The target was a lipoyl-binding domain-containing protein from Carnobacteriaceae, or possibly one domain of it. Its binding site spanned several strands, a loop and a neighbouring helical stretch.

Target sequence: MTIRYSDNGLWVQKAGNEYTLGLSIKGQDDLGEVMFVDLTDTAATIEKNETLIGVEAAKAVTELTAPFAGKLVRKNEGLSENPEALNSTNYSENWIAVLSNVDETEFNALSEKEPQIG

The starting design was a 91-residue minibinder: SEEDEEEKREKLLKKGIWLLNVLGLLEDYEGDENVKEFRKLIFEFIEDPENEEIQEKLKEIQKRLSPIHRKVFKKRLREQRREERGGRRNR

Structure prediction before any mutation:
Amino acid sequence: MTIRYSDNGLWVQKAGNEYTLGLSIKGQDDLGEVMFVDLTDTAATIEKNETLIGVEAAKAVTELTAPFAGKLVRKNEGLSENPEALNSTNYSENWIAVLSNVDETEFNALSEKEPQIG
Amino acid sequence: SEEDEEEKREKLLKKGIWLLNVLGLLEDYEGDENVKEFRKLIFEFIEDPENEEIQEKLKEIQKRLSPIHRKVFKKRLREQRREERGGRRNR
């Protein structure tokens, strides 16, 4: 199991052919405390930079986008009713989406180290 | 234990602050009956944060508020995008 980090504040965990994306600690620091999540209707095929979710947080109103293309396997549907899950440091709670059919070269281009906070 | 009780109390205080911040997002809808009830329940929660009946009512009202939250989010996102596209008016 391998984990890497996108520039826009996501952790990405590779497990076999599935890539799970979630809100990293750096992403949480950049956004501040999350107060609302908009689960955007997402096509079965995700393009690079396509919106995964909308987020309203203390420091930002923004959309979190996919760091690479892939096929959407599932989204964390619970986020619409429980947005504070994105404020958790538990990866089983702050995950956003699972993609397949990802070009591994794109994943390997992501950072192996989470950017430092503060 | 007392350490667990202190951690629980701290989490409940942080929850109260979080709820007030969420309420602040809904300022344009202060006249809505569900928003009014949400505000009332937040203050009841702050005064008695371990009250499970109040906690349950908060969960129920936040669920009812979801359509208003979505409207507020969509509006603010459009405003932020308009500002980014329009650029600054520097003189």
């Amino acid at each position: 199991m391998t984990i890497r980090y996108s520039d826009n504040g996501l952790w990405v965990q590779k497990a076999g052919n599935e890539y799970t994306l979630g809100l990293s600690i750096k992403g949480q620091d950049d956004l501040g405390e999350v107060m609302f999540v908009d689960l955007t209707d997402t096509a079965a095929t995700i393009e690079k930079n396509e919106t995964l979710i909308g987020v309203e947080a203390a420091k930002a109103v923004t959309e979190l986008t996919a760091p690479f293309a892939g096929k959407l396997v599932r989204k964390n549907e619970g986020l619409s009713e429980n947005p504070e899950a994105l404020n958790s440091t538990n990866y089983s709670e702050n995950w956003i989406a699972v993609l397949s059919n990802v070009d591994e070269t794109e994943f390997n281009a992501l950072s192996e180290k989470e950017p430092q906070i503060g | 234990s007392e350490e667990d009780e202190e951690e629980k109390r701290e989490k409940l205080l942080k929850k109260g602050i979080w709820l007030l911040n969420v309420l602040g997002l809904l300022e344009d809808y202060e006249g809505d009956e569900n928003v009014k009830e949400f505000r009332k329940l937040i203050f009841e929660f702050i005064e008695d944060p371990e009250n499970e009946e109040i906690q349950e009512k908060l969960k129920e009202i936040q669920k009812r508020l979801s359509p208003i939250h979505r409207k507020v989010f969509k509006k603010r996102l459009r405003e932020q995008r308009r500002e980014e596209r329009g650029g600054r008016r520097n003189r």

On the target's strands, nonpolar Met35, Phe36 and Val61 lay among acidic Asp38, Glu56 and Glu63, while its helical stretch supplied Glu81, Pro83 and Glu84. The binder met this surface with its first and third helices. Each candidate carried one swap in the binder and was compared with the incumbent, the best design so far. Nothing was measured at the bench; all structures and outcomes were computed.

The first candidate changed histidine 69 to phenylalanine in the third helix, and predicted affinity rose. Both rings rested against the target's Phe36, so the gain probably came from giving that hydrophobic side chain a less polar partner. Phe69 was carried forward.

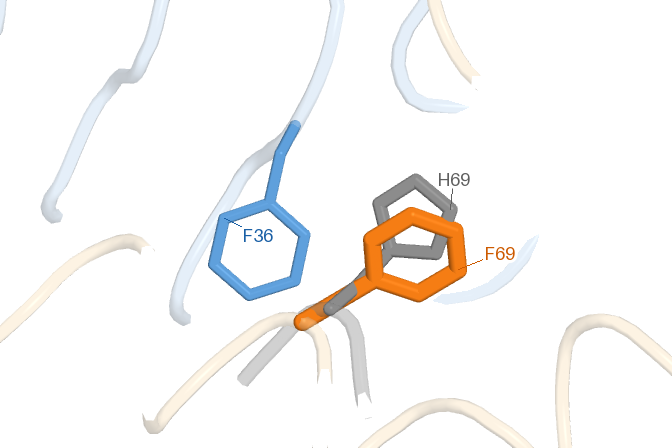
Histidine 69 to phenylalanine beside target Phe36, with the old side chain gray, the new one orange and target residues blue. The close-ups each come from a single predicted structure, whose polar contacts are dashed; the description keeps to bonds found in a majority of the models.

Swapping phenylalanine 73 to leucine, one turn along, made predicted affinity fall sharply. The ring had spanned target Phe36, Asp38, Gly54, Val55, Glu56 and Val61. Leucine kept most of these and added Val37, but missed Val61, and binder Lys63 lost its salt bridge to target Glu81. Although the first helix gained contacts with Phe36, the smaller side chain apparently covered the strands less well. Phe73 stayed.

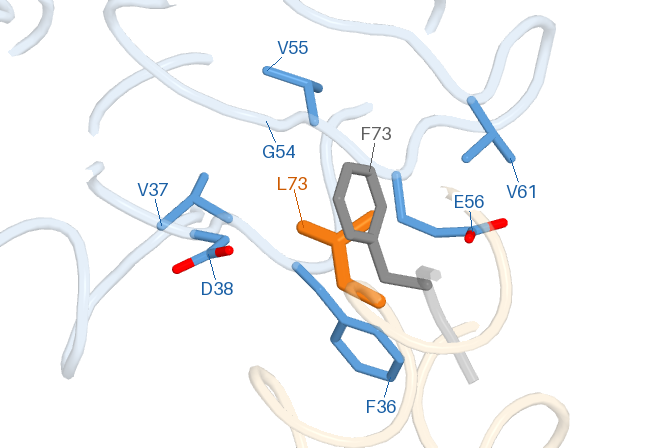
Phenylalanine 73 to leucine, with target Phe36, Asp38, Glu56 and Val61.

Changing glutamine 62 to tyrosine, earlier in the third helix, was predicted to be beneficial. Glutamine had made no lasting contact, whereas tyrosine lay against target Pro83 and hydrogen-bonded to the backbone of Met35. A ring tipped with a hydroxyl plausibly suited a spot offering both nonpolar surface and exposed backbone. Tyr62 joined the incumbent.

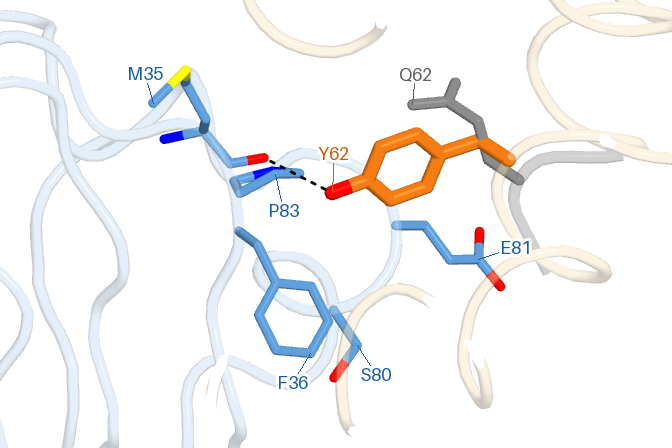
Glutamine 62 to tyrosine, with target Met35, Glu81 and Pro83.

In the first helix, tryptophan 18 to tyrosine came out behind in the prediction. Tyrosine preserved the hydrogen bond to the target's Val34 backbone and the packing against Glu33, Met35 and Glu84, but no longer reached Pro83. Binder Asn21 also lost a hydrogen bond to Glu33. The larger indole probably fitted better, and it was retained.

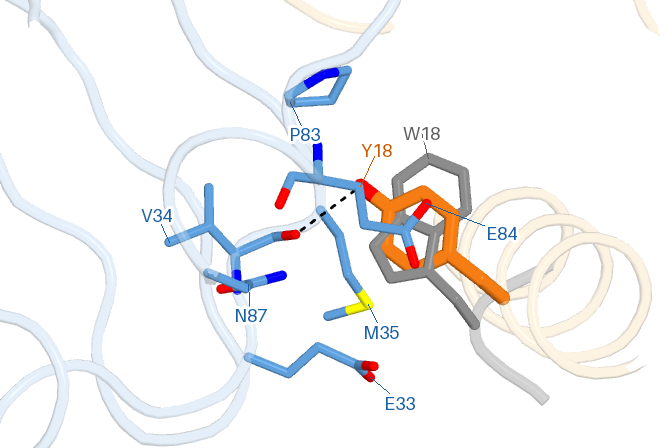
Tryptophan 18 to tyrosine, with target Val34, Met35, Pro83 and Glu84.

Back in the third helix, arginine 76 to methionine was predicted to be deleterious. Methionine still touched target Glu56 and Val61 but, being uncharged, could not form arginine's salt bridge with Glu56. That lost pairing was the likely cost, and Arg76 remained.

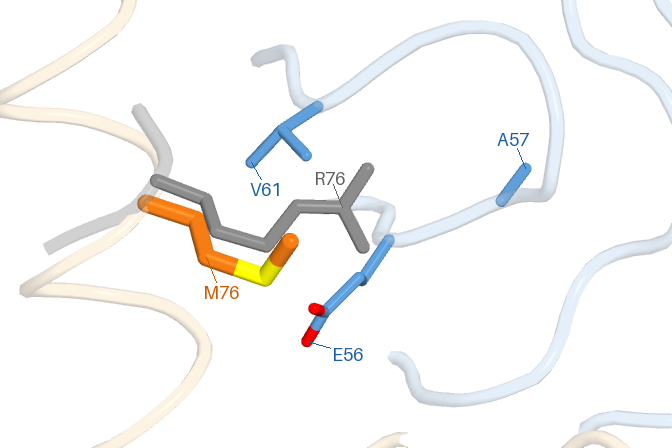
Arginine 76 to methionine, with target Glu56 and Val61.

The next candidate returned phenylalanine 69 to histidine, and predicted affinity fell. Histidine still met target Phe36 and added a hydrogen bond to Glu56. Elsewhere, binder Arg70 gained a salt bridge to target Asp41, while binder Asn21 lost its bond to Glu33. The new polar contacts seemingly did not make up for the hydrophobic ring, so Phe69 stayed.

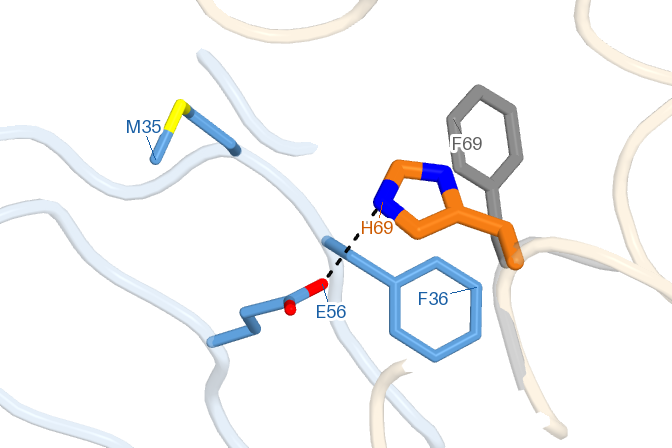
Phenylalanine 69 to histidine, with target Met35, Phe36 and Glu56.

With phenylalanine 69 to asparagine, the candidate came out far behind in the prediction and was dropped. It could not be placed reliably on the target, leaving no new contacts to interpret. A small polar amide was presumably a poor substitute for the ring against target Phe36.

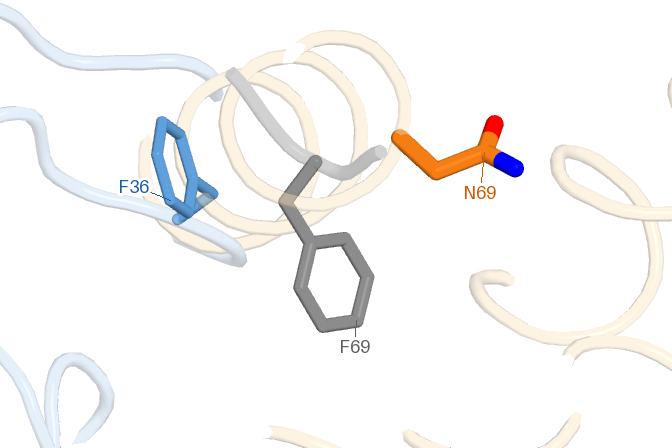
Phenylalanine 69 to asparagine, laid onto the earlier design's pose beside target Phe36.

Further along the third helix, leucine 77 to histidine was predicted to be strongly deleterious. Both side chains touched target Val61 and Glu63, but the salt bridge from binder Arg81 to Glu63 disappeared. These contacts alone did not explain so large a drop; a polar ring may have sat poorly against valine. Leu77 was kept.

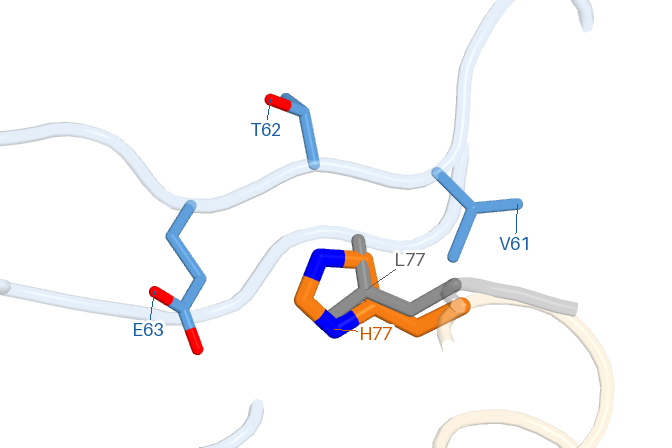
Leucine 77 to histidine, with target Val61, Thr62 and Glu63.

Swapping tyrosine 62 to phenylalanine lowered predicted affinity. The ring still lay against target Pro83, but the hydrogen bond to the Met35 backbone was gone. Because these side chains differ only by a hydroxyl, the comparison suggested that this bond contributed in its own right.

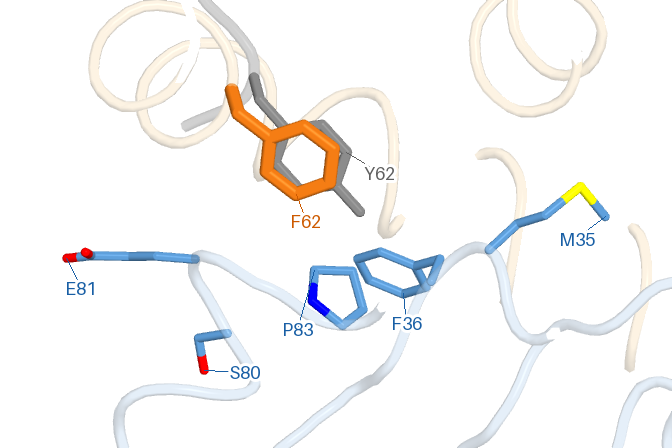
Tyrosine 62 to phenylalanine, with target Met35 and Pro83.

When the swap was tyrosine 62 to leucine, predicted affinity fell steeply. Leucine held neither the hydrogen bond to target Met35 nor the packing against Pro83. Set beside phenylalanine, this implied that the ring mattered as well as the hydroxyl. The incumbent kept Tyr62.

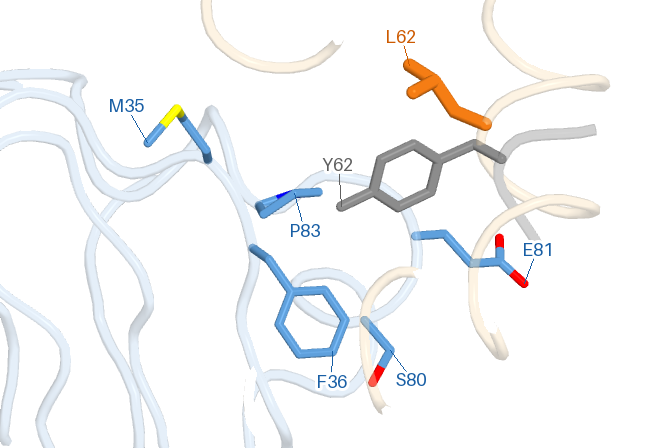
Tyrosine 62 to leucine, with target Met35 and Pro83.

A turn away, serine 66 to leucine came out ahead in the prediction. Serine had only grazed target Phe36, whereas leucine settled against it, and binder Tyr62 gained contact with target Glu81. The added nonpolar bulk apparently outweighed losses elsewhere: binder Trp18 and Asn21 let go of target Glu33, and binder Arg76 lost its packing against Glu56. Leu66 entered the incumbent alongside Tyr62 and Phe69.

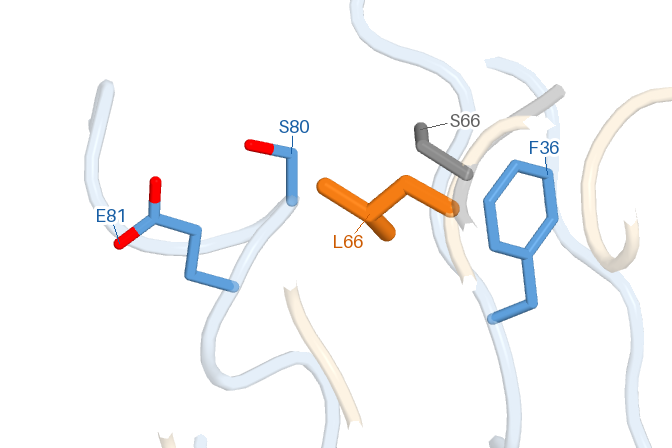
Serine 66 to leucine, with target Phe36, Ser80 and Glu81.

Changing phenylalanine 69 to alanine brought a large fall in predicted affinity. Alanine still touched target Phe36, though a methyl group offers little surface. In the first helix, binder Trp18 lost its hydrogen bond to target Val34 and its contact with Pro83, hinting that bulk at position 69 helped seat the wider interface. The swap was discarded.

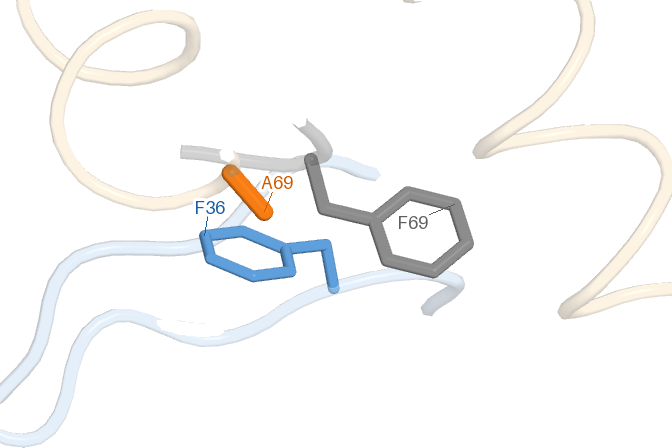
Phenylalanine 69 to alanine, beside target Phe36.

Tyrosine 62 to lysine was predicted to be deleterious. Lysine formed a salt bridge with target Glu84 and a hydrogen bond to the Glu81 backbone, but gave up the Met35 bond and the packing against Glu81 and Pro83. Binder Leu66 also parted from target Phe36. A flexible charged chain seemed a poor trade for the ring, and Tyr62 stayed.

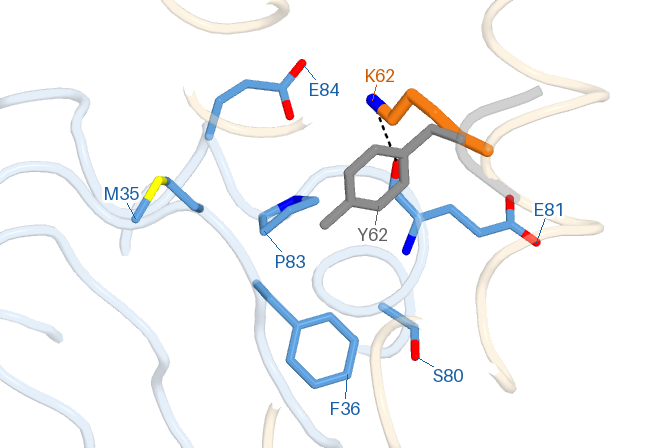
Tyrosine 62 to lysine, with target Met35, Glu81, Pro83 and Glu84.

Late in the third helix, arginine 81 to leucine was predicted to be neutral. The salt bridge to target Glu63 vanished and leucine found no stable partner, so that bridge probably contributed little. Its loss was therefore also an unlikely explanation for the earlier result at binder position 77. The incumbent kept Arg81.

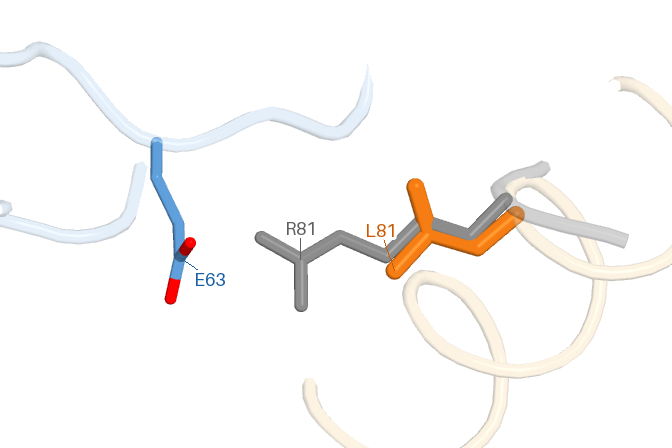
Arginine 81 to leucine, beside target Glu63.

Tyrosine 62 to leucine came up again, now with Leu66 present, and the candidate came out behind in the prediction, though less severely than before. The contacts with target Met35, Glu81 and Pro83 were all lost, and binder Leu66 slipped off target Phe36. Renewed contacts from binder Trp18 and Asn21 to target Glu33 apparently could not compensate, so tyrosine remained.

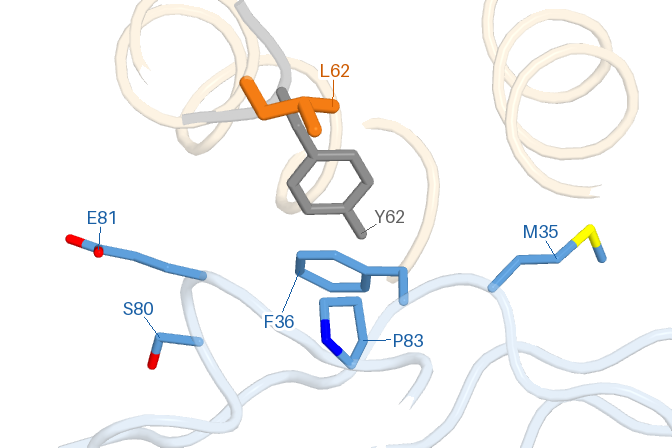
Tyrosine 62 to leucine, with target Met35, Phe36, Glu81 and Pro83.

Swapping phenylalanine 69 to leucine left predicted affinity about the same. Leucine nestled against target Phe36 as the ring had. Taken with histidine, asparagine and alanine, this suggested that the position needed a sizeable hydrophobic side chain, aromatic or not. The incumbent was unchanged.

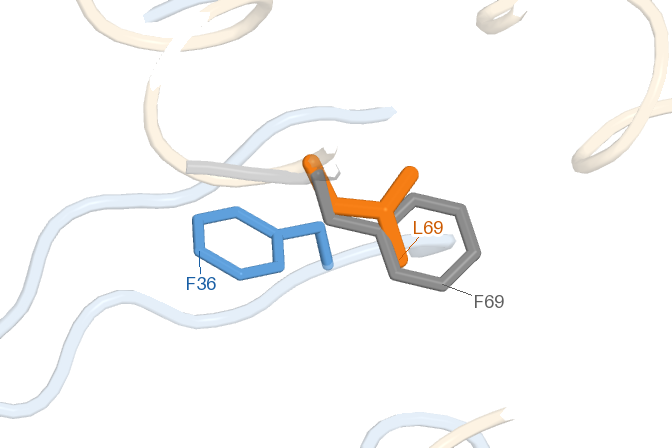
Phenylalanine 69 to leucine, beside target Phe36.

Leucine 66 to isoleucine came out roughly level in the prediction. Isoleucine leaned on target Glu81 instead of Phe36, so the advantage over serine may have reflected nonpolar filling of this space more than any single contact. Leu66 was retained.

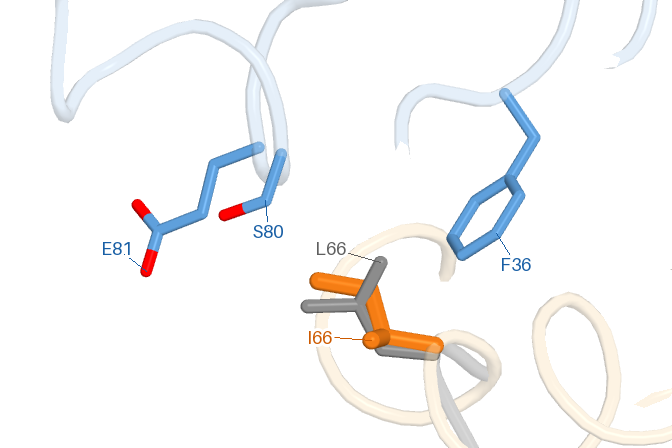
Leucine 66 to isoleucine, with target Phe36, Ser80 and Glu81.

With tryptophan 18 to phenylalanine, predicted affinity fell. Phenylalanine kept target Met35 and Glu84 and picked up Glu33, but lost Pro83 and had no side-chain donor for the Val34 backbone. Binder Leu66 also lost touch with target Phe36. Since tyrosine had kept the hydrogen bond and still trailed, the indole's size and reach probably mattered. Trp18 stayed.

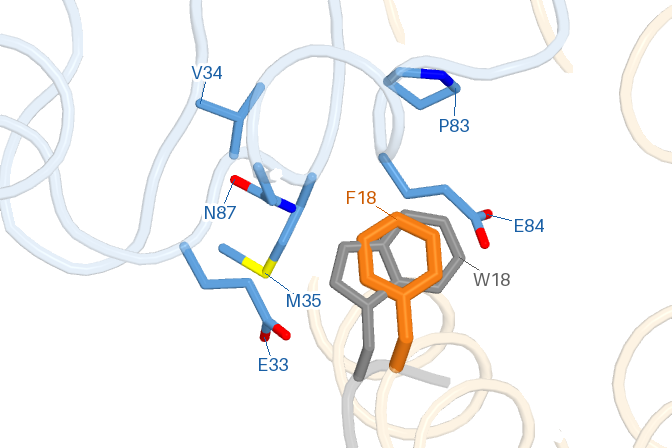
Tryptophan 18 to phenylalanine, with target Glu33, Val34, Met35, Pro83 and Glu84.

The best design overall thus combined histidine 69 to phenylalanine, glutamine 62 to tyrosine and serine 66 to leucine. It came out far ahead of the start in the prediction, with a confidently modelled interface.

Final sequence: SEEDEEEKREKLLKKGIWLLNVLGLLEDYEGDENVKEFRKLIFEFIEDPENEEIQEKLKEIYKRLLPIFRKVFKKRLREQRREERGGRRNR

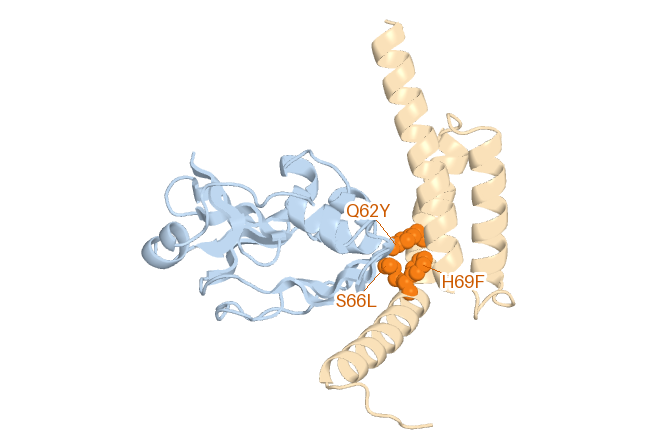
The whole final complex, with the target pale blue, the binder pale orange and side chains that differ from the start as orange spheres.

Against this target, the predictions favored a binder that surrounded the target's Phe36 with hydrophobic side chains: leucine or isoleucine at position 66, phenylalanine or leucine at 69, and phenylalanine at 73 reaching across the strands. Beside this cluster they favored large rings able to hydrogen-bond to the target's backbone, with binder Trp18 bonding to Val34, binder Tyr62 to Met35, and both resting on target Pro83. Further along, they preferred leucine at 77 against target Val61 and arginine at 76 paired with target Glu56, whereas the charge at binder position 81 appeared dispensable. They disfavored smaller replacements for the rings at 18, 62 and 73, tiny or polar side chains at 69, and histidine at 77. New salt bridges and hydrogen bonds were not predicted to pay when they came at the expense of hydrophobic packing.